# Designing a minibinder for a peptidase S9 domain

A tyrosine stands out from a short helix of the target, next to a strand whose backbone is available for pairing. The target is a peptidase S9 prolyl oligopeptidase catalytic domain-containing protein from Alphaproteobacteria. The 76-residue binder lays its first helix across that tyrosine and pairs its third strand with the target's strand.

Target sequence: MDADRIGVYGWSYGGYMTIELLSKASEIFKAGMSVAPVTDWRLYDTHYTERFLGMPDEGDAYEISSVFPYIEGIKPNSLRLVHGMADDNVFFDNAVKLMSHLQEKGVPFELMTYPGKRHGISGQATRKHLWTDTLDFFDRKLSAD

Starting binder: SSREEYRRQIREQERVAEKILEFLLKGYSIEEIRNLMRKAAEKIPGMEFEYVREENFAWTTLRFGEISLILVERLN

Predicted complex (target, then binder):
Amino acid sequence: MDADRIGVYGWSYGGYMTIELLSKASEIFKAGMSVAPVTDWRLYDTHYTERFLGMPDEGDAYEISSVFPYIEGIKPNSLRLVHGMADDNVFFDNAVKLMSHLQEKGVPFELMTYPGKRHGISGQATRKHLWTDTLDFFDRKLSAD
Amino acid sequence: SSREEYRRQIREQERVAEKILEFLLKGYSIEEIRNLMRKAAEKIPGMEFEYVREENFAWTTLRFGEISLILVERLN
Repeated sequence: MDADRIGVYGWSYGGYMTIELLSKASEIFKAGMSVAPVTDWRLYDTHYTERFLGMPDEGDAYEISSVFPYIEGIKPNSLRLVHGMADDNVFFDNAVKLMSHLQEKGVPFELMTYPGKRHGISGQATRKHLWTDTLDFFDRKLSAD
Repeated sequence: SSREEYRRQIREQERVAEKILEFLLKGYSIEEIRNLMRKAAEKIPGMEFEYVREENFAWTTLRFGEISLILVERLN
């Protein structure tokens, strides 16, 4: 696989998958943009807990079902996080937890937030800004050699 | 829409992501990964595949509702 020019980009659960791929396949994906990622399955699957009455809420399951055990595989500045700060689907807390873990492990990353925006990061001007940001990121990261 | 549909979307995307990782670890090419994504969209109702060359990049998108995963290739 010729990876010098290959990146990954994902939204929501695709944002989670982006982080996983950057962590586990860092020699293939040079850069990844993760938009509104689910980073903690327990925070995301509150309805899952409600649907399985009596299901235990264990801390170990939290650690196993998240991206956090894998983040050391992310190359410095290869990840750009993007999140609407008023997201009521994948709460901004998901990004906060990820950033805290990245900082604890010494992994540099990039960030773009959208104040007042929800999961869709909607609006013509906002989407134009996001597209520009997306192009700039991949232009900076995938134009190796 | 319903909680069950959203969870179905997540489970299907998770399965595809696991296959992508499996193929990458086995040394499959980006073209082979793109074909995997295309076939997933053919098999899973509601999942959409798109391949677009725009700006200096090729964008291979697998979308299911608001959930998307995109392979990005620099063209030159």

Every structure and outcome here is computed, and none is measured in an assay. Each mutant carries substitutions in the binder and is compared with the running best, initially the starting design.

## The first helix and the sheet

Is R3P/L21Y/E73R predicted to bind the target worse? No, about equally. Binder Pro3 gives up the arginine's hydrogen bond to target His47, but also its proximity to the like-charged Arg51. Binder position 21 shifts from target Lys24 to Ala25. Binder Arg73 forms a salt bridge with target Asp2 while approaching positive Arg5. Gains and losses may cancel.

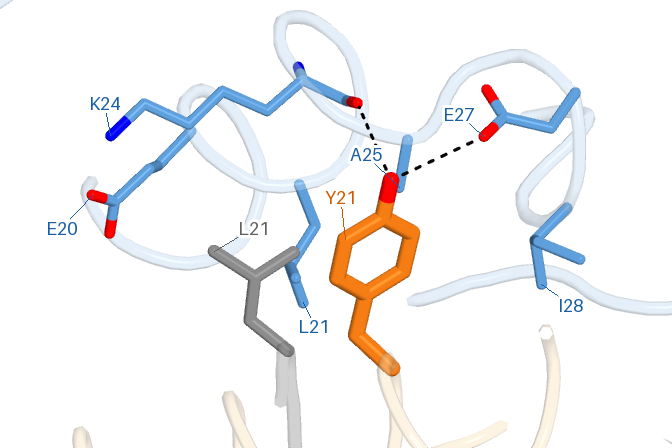
L21Y near target Lys24 and Ala25, with the old side chain gray, the new one orange and target residues blue. The close-ups each come from a single predicted structure, whose polar contacts are dashed; some don't hold up in repeat predictions, and the text doesn't count them.

Does N56R gain or lose predicted affinity? Neither; affinity is conserved. The binder's loop asparagine has no stable partner, whereas arginine forms a salt bridge with target Asp139. Binder Arg74 already pairs with that aspartate, so another positive charge may add little.

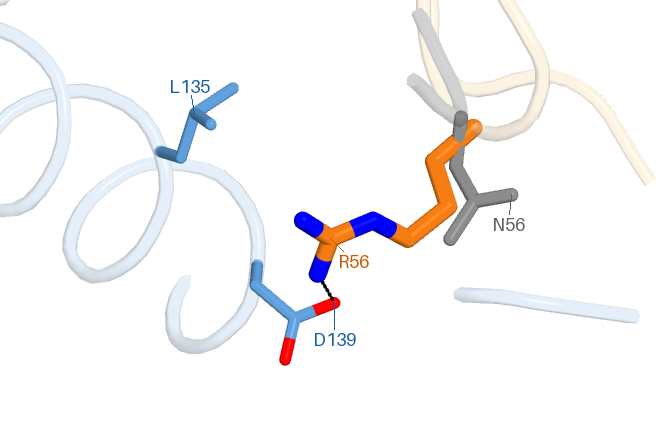
N56R beside target Leu135 and Asp139.

How does predicted affinity change with L69M? It holds steady. Leu69, on the binder's third strand, touches target Val8, Met17 and Leu21. Methionine keeps only Met17, but is similarly hydrophobic, which may suffice here.

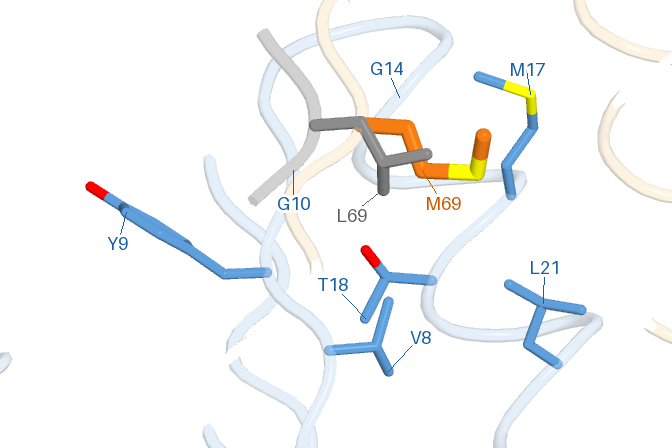
L69M among target Val8, Met17 and Leu21.

Does L71S/R74W/N76S leave the target more firmly bound in the model? No, far less firmly, and the complex can no longer be placed reliably. In the running best, binder Leu71 rests against target Phe29, Arg74 pairs with Arg5's backbone and forms a salt bridge to Asp139, and Asn76 hydrogen-bonds to Arg5. Losing both hydrophobic and charged anchors could explain the result, but no single substitution can be blamed.

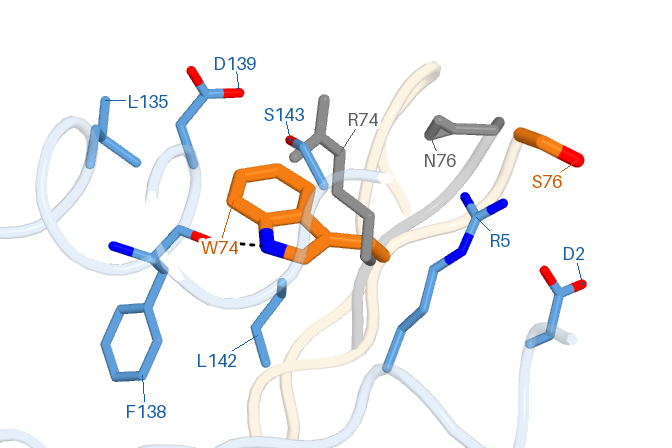
R74W/N76S near target Arg5, Asp139 and Leu142.

## Aromatic contacts

Is Y6W expected to bind worse? No, about equally. Tyr6, in the binder's first helix, lies against target Tyr44. Tryptophan keeps that contact and reaches Trp41, but the broader ring brings no clear benefit.

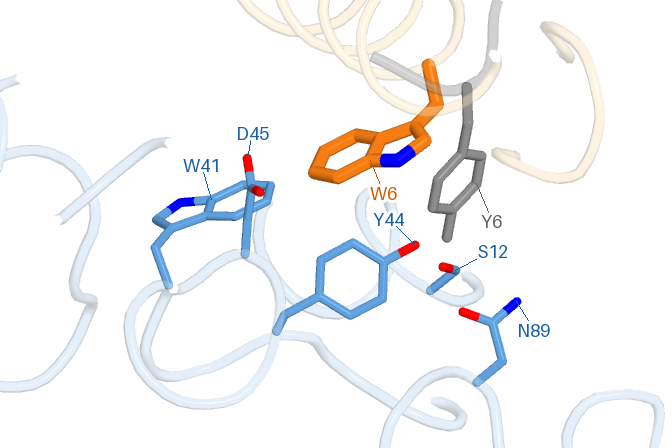
Y6W beside target Trp41 and Tyr44.

Does Y6F gain or lose affinity in the prediction? Neither. Without its hydroxyl, the binder's ring trades target Tyr44 for Phe52. In this background, all three aromatic residues serve about equally.

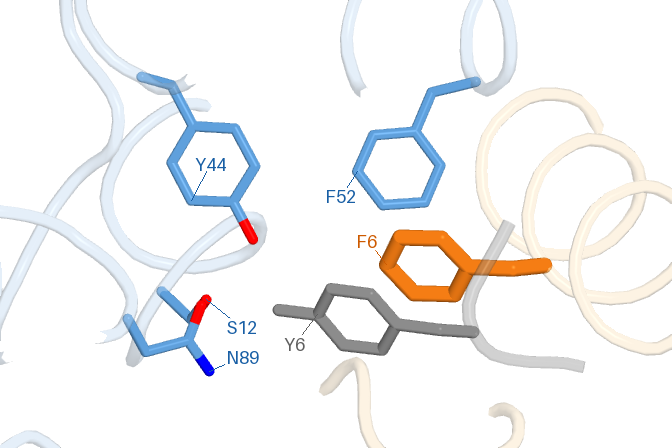
Y6F with target Tyr44 and Phe52.

What does F57S do to predicted affinity? It falls. Phe57, on the binder's second strand, covers target Leu135, Phe138, Asp139 and Leu142. Serine holds none of them, and binder Arg74 loses its hydrogen bond to the Asp139 backbone. A small polar side chain probably leaves this largely hydrophobic patch uncovered.

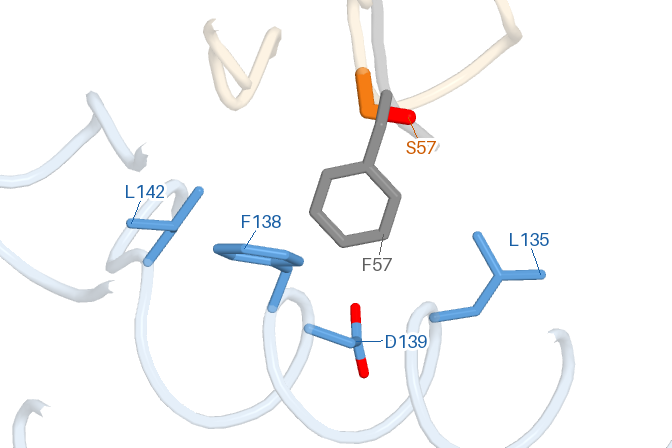
F57S facing target Leu135, Phe138, Asp139 and Leu142.

## Along the helical face

Does L24I hold the target more firmly in the model? No, just as firmly. Both isomers at this binder position touch target Ile28 and Phe29, so the branching seems to matter little.

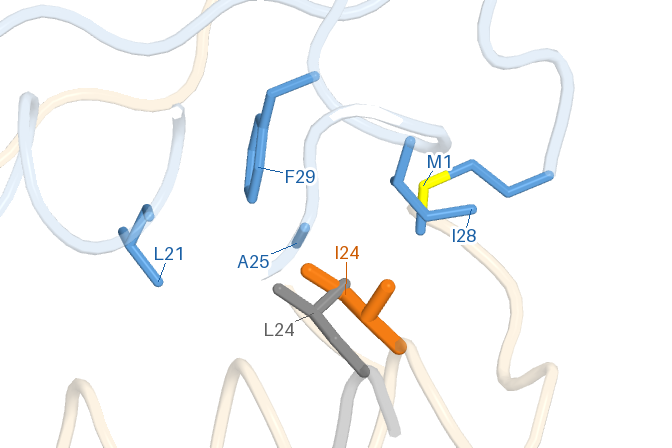
L24I beside target Ile28 and Phe29.

Is R3Y/L25Q/I30F predicted to bind worse? No, about equally. Binder Tyr3 replaces the contact with target His47 by hydrogen-bonding to Asp45 and lying against Tyr48 and Thr49. Binder Gln25 only grazes target Ile28, and Phe30, in the second helix, keeps isoleucine's contact with target Ile6.

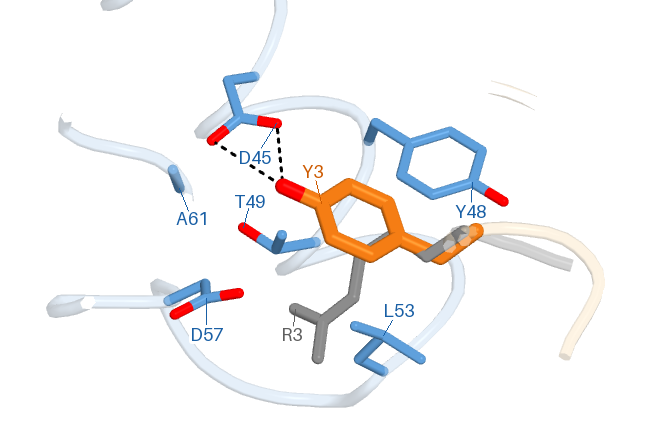
R3Y near target Asp45, Tyr48 and Thr49, with the old binder laid onto the new pose.

Does I10W gain or lose predicted affinity? Neither. Binder Ile10 touches target Tyr13 and Trp41, and tryptophan adds His47. There is apparently room for a large ring, but no reward for it.

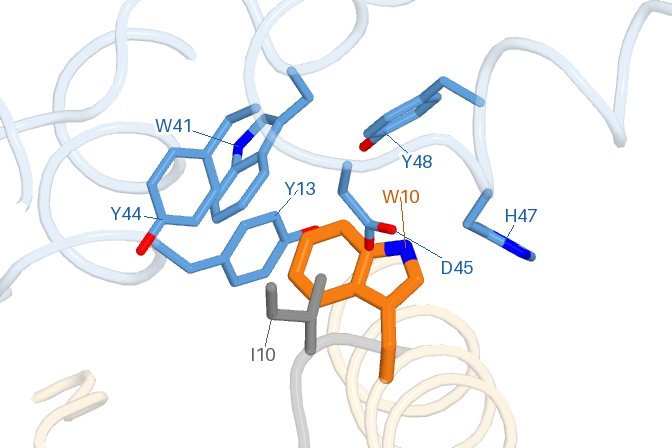
I10W among target Tyr13, Trp41 and His47.

How does predicted affinity respond to Q13M? It rises, and this mutant becomes the running best. Binder Gln13 touches target Tyr13 and Met17, while methionine touches only Met17. A nonpolar thioether plausibly suits that greasy neighbour better than an amide that needs hydrogen-bond partners.

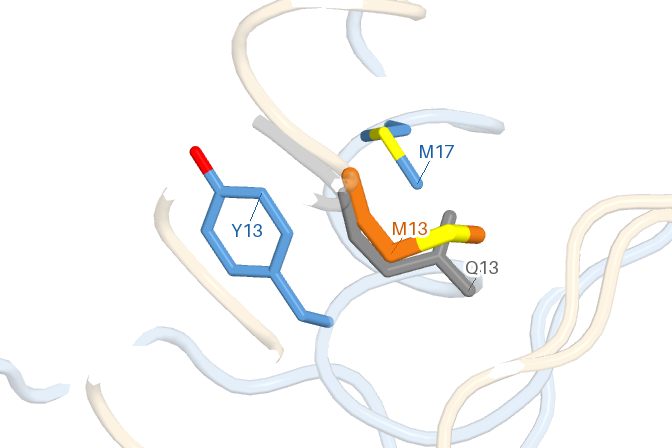
Q13M beside target Tyr13 and Met17.

## The strands and their neighbours

Does R3Y/F57Y/E73P leave the target more firmly bound in the model? No, just as firmly. Binder Tyr3 loses arginine's hydrogen bond to the target Leu43 backbone, and Pro73 only brushes target Ile6, which the glutamate rests against. Binder Tyr57 gives up target Leu135 and Leu142, but stays on Phe138 and hydrogen-bonds to Asp139 and the nearby backbone. Unlike serine, it keeps a ring over the patch.

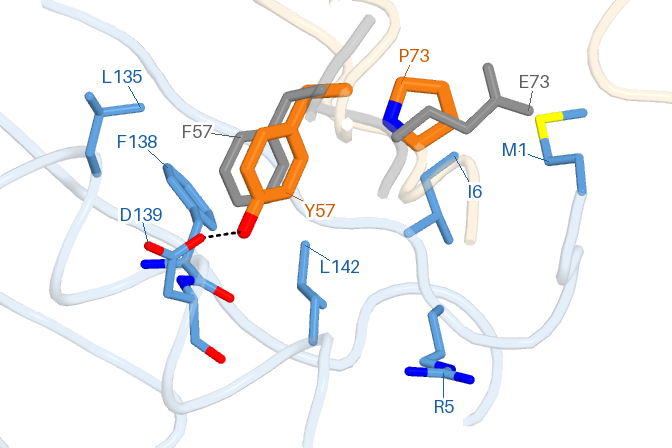
F57Y/E73P with target Phe138, Asp139, Arg5 and Ile6.

Is I70T expected to bind worse? No, about equally. Threonine on the binder's third strand keeps isoleucine's backbone hydrogen bond and side-chain contact with target Tyr9. Both residues are beta-branched, a shape that suits strands.

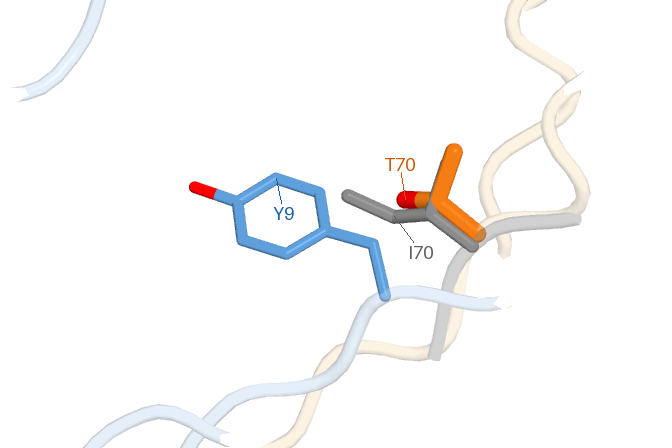
I70T against target Tyr9.

Does E22R/L24A/I70T gain or lose predicted affinity? It gains, and all three substitutions enter the running best. Binder position 22 has no stable target contact before or after, Ala24 still meets target Ile28 and Phe29, and Thr70 keeps Tyr9. Binder Leu25 now reaches target Ala25, and Ile33 reaches Met1, perhaps because the helices settle differently. Since I70T alone is neutral, E22R, L24A or the combination is implicated.

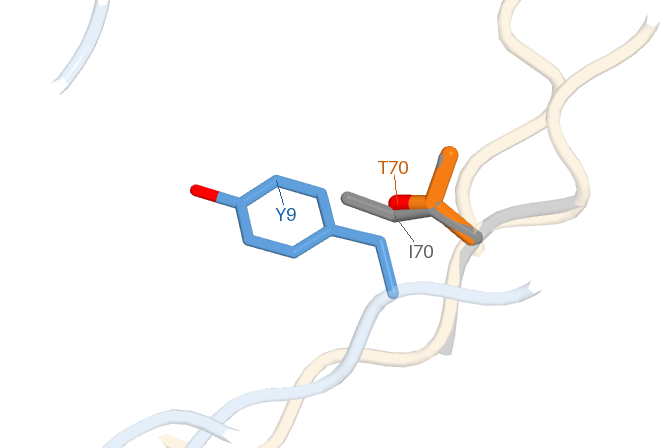
I70T, from the triple mutant, beside target Tyr9.

## Around target Tyr13 and nearby loops

What does I10A do to predicted affinity? It rises, making this mutant the running best. Binder Ile10 touches target Tyr13 and Tyr44, and alanine keeps only Tyr13. New hydrogen bonds join binder Tyr6 to the target Tyr13 backbone and binder Glu66 to target Asn89. The small side chain may let the helix sit more favorably, although the earlier tolerance of tryptophan argues against simple crowding.

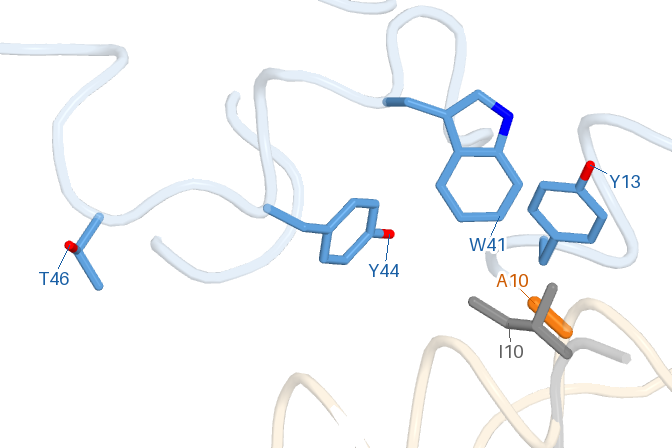
I10A near target Tyr13 and Tyr44.

Does A10K/L69V/E73L hold the target more firmly in the model? No, less firmly. Binder Lys10 reaches target Tyr44 as well as Tyr13, the shorter Val69 loses target Val8, and Leu73 shifts from target Ile6 to Arg5. Binder Tyr6 also loses its hydrogen bonds to target Ser12 and Tyr13. Displacement of the helix is plausible, but the substitutions are not tested separately.

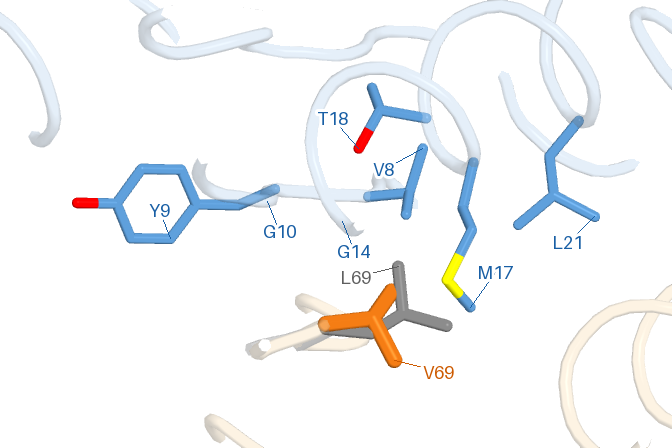
L69V near target Val8 and Met17.

Is R3E predicted to bind worse? No, about equally. Binder Arg3 by now only skims target Tyr44, and glutamate finds no lasting partner. Even charge reversal seems unimportant at this tip of the helix.

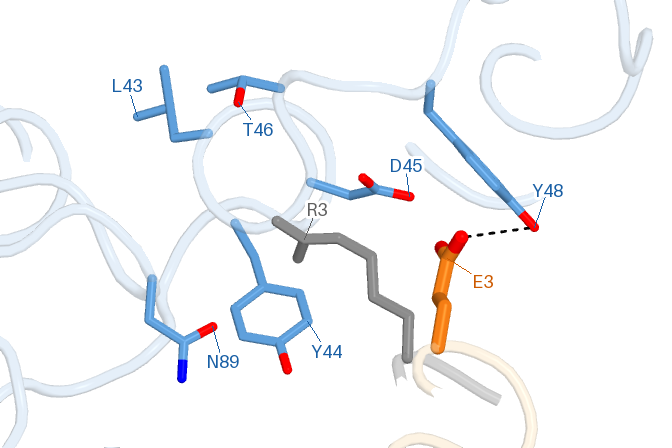
R3E near target Tyr44 and Asp45.

Does E66R gain or lose predicted affinity? Neither. The binder's loop residue exchanges a hydrogen bond to target Asn89 for contact with His119, so that bond appears replaceable.

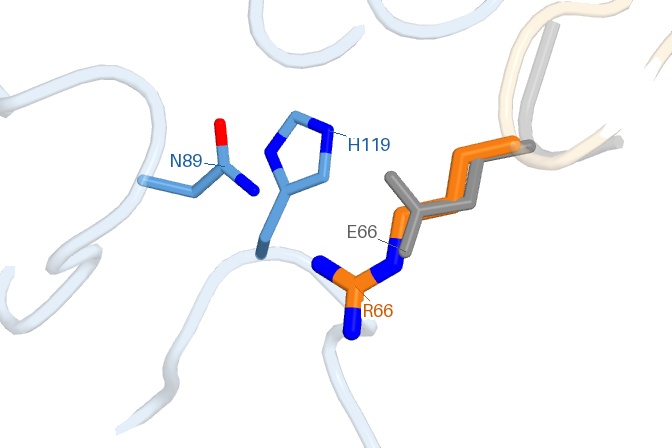
E66R with target Asn89 and His119.

## What the target wants

The overall best design carries I10A/Q13M/E22R/L24A/I70T. It is predicted to bind far better than the start, with a confidently modelled interface.

Final binder: SSREEYRRQAREMERVAEKILRFALKGYSIEEIRNLMRKAAEKIPGMEFEYVREENFAWTTLRFGEISLTLVERLN

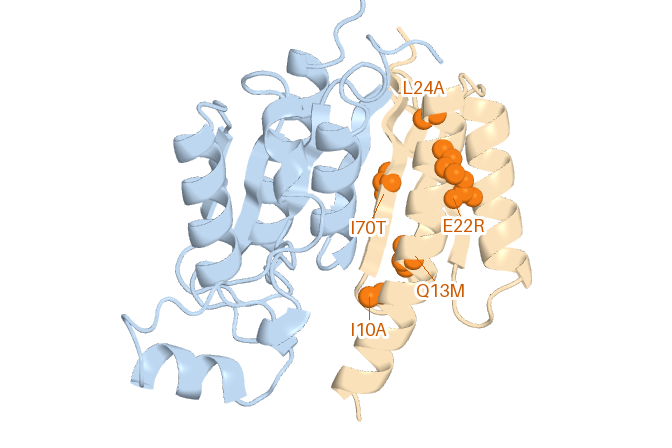
The whole final complex, with the target pale blue, the binder pale orange and side chains that differ from the start as orange spheres.

The predictions favor keeping the strand pairing, in which binder positions 68, 70, 72 and 74 hydrogen-bond to the backbone of target Trp11, Tyr9, Gly7 and Arg5. Position 70 accepts isoleucine or threonine, and 69 leucine or methionine. Binder Phe57 and Trp59 cover the hydrophobic patch around target Leu135 and Phe138, with Arg74 pairing to Asp139 alongside.

On the binder's first helix, the predictions favor methionine at 13 against target Met17, alanine at 10 against target Tyr13, and a nonpolar residue at 24 facing target Ile28 and Phe29. Tyr6 supplies hydrogen bonds in the final design, while positions 3, 56 and 66 tolerate the changes tried.

They argue against a small polar residue at binder position 57, against replacing Leu71, Arg74 and Asn76 together, and against the A10K/L69V/E73L combination. Extra bulk or an added salt bridge alone brings no predicted gain in these mutants.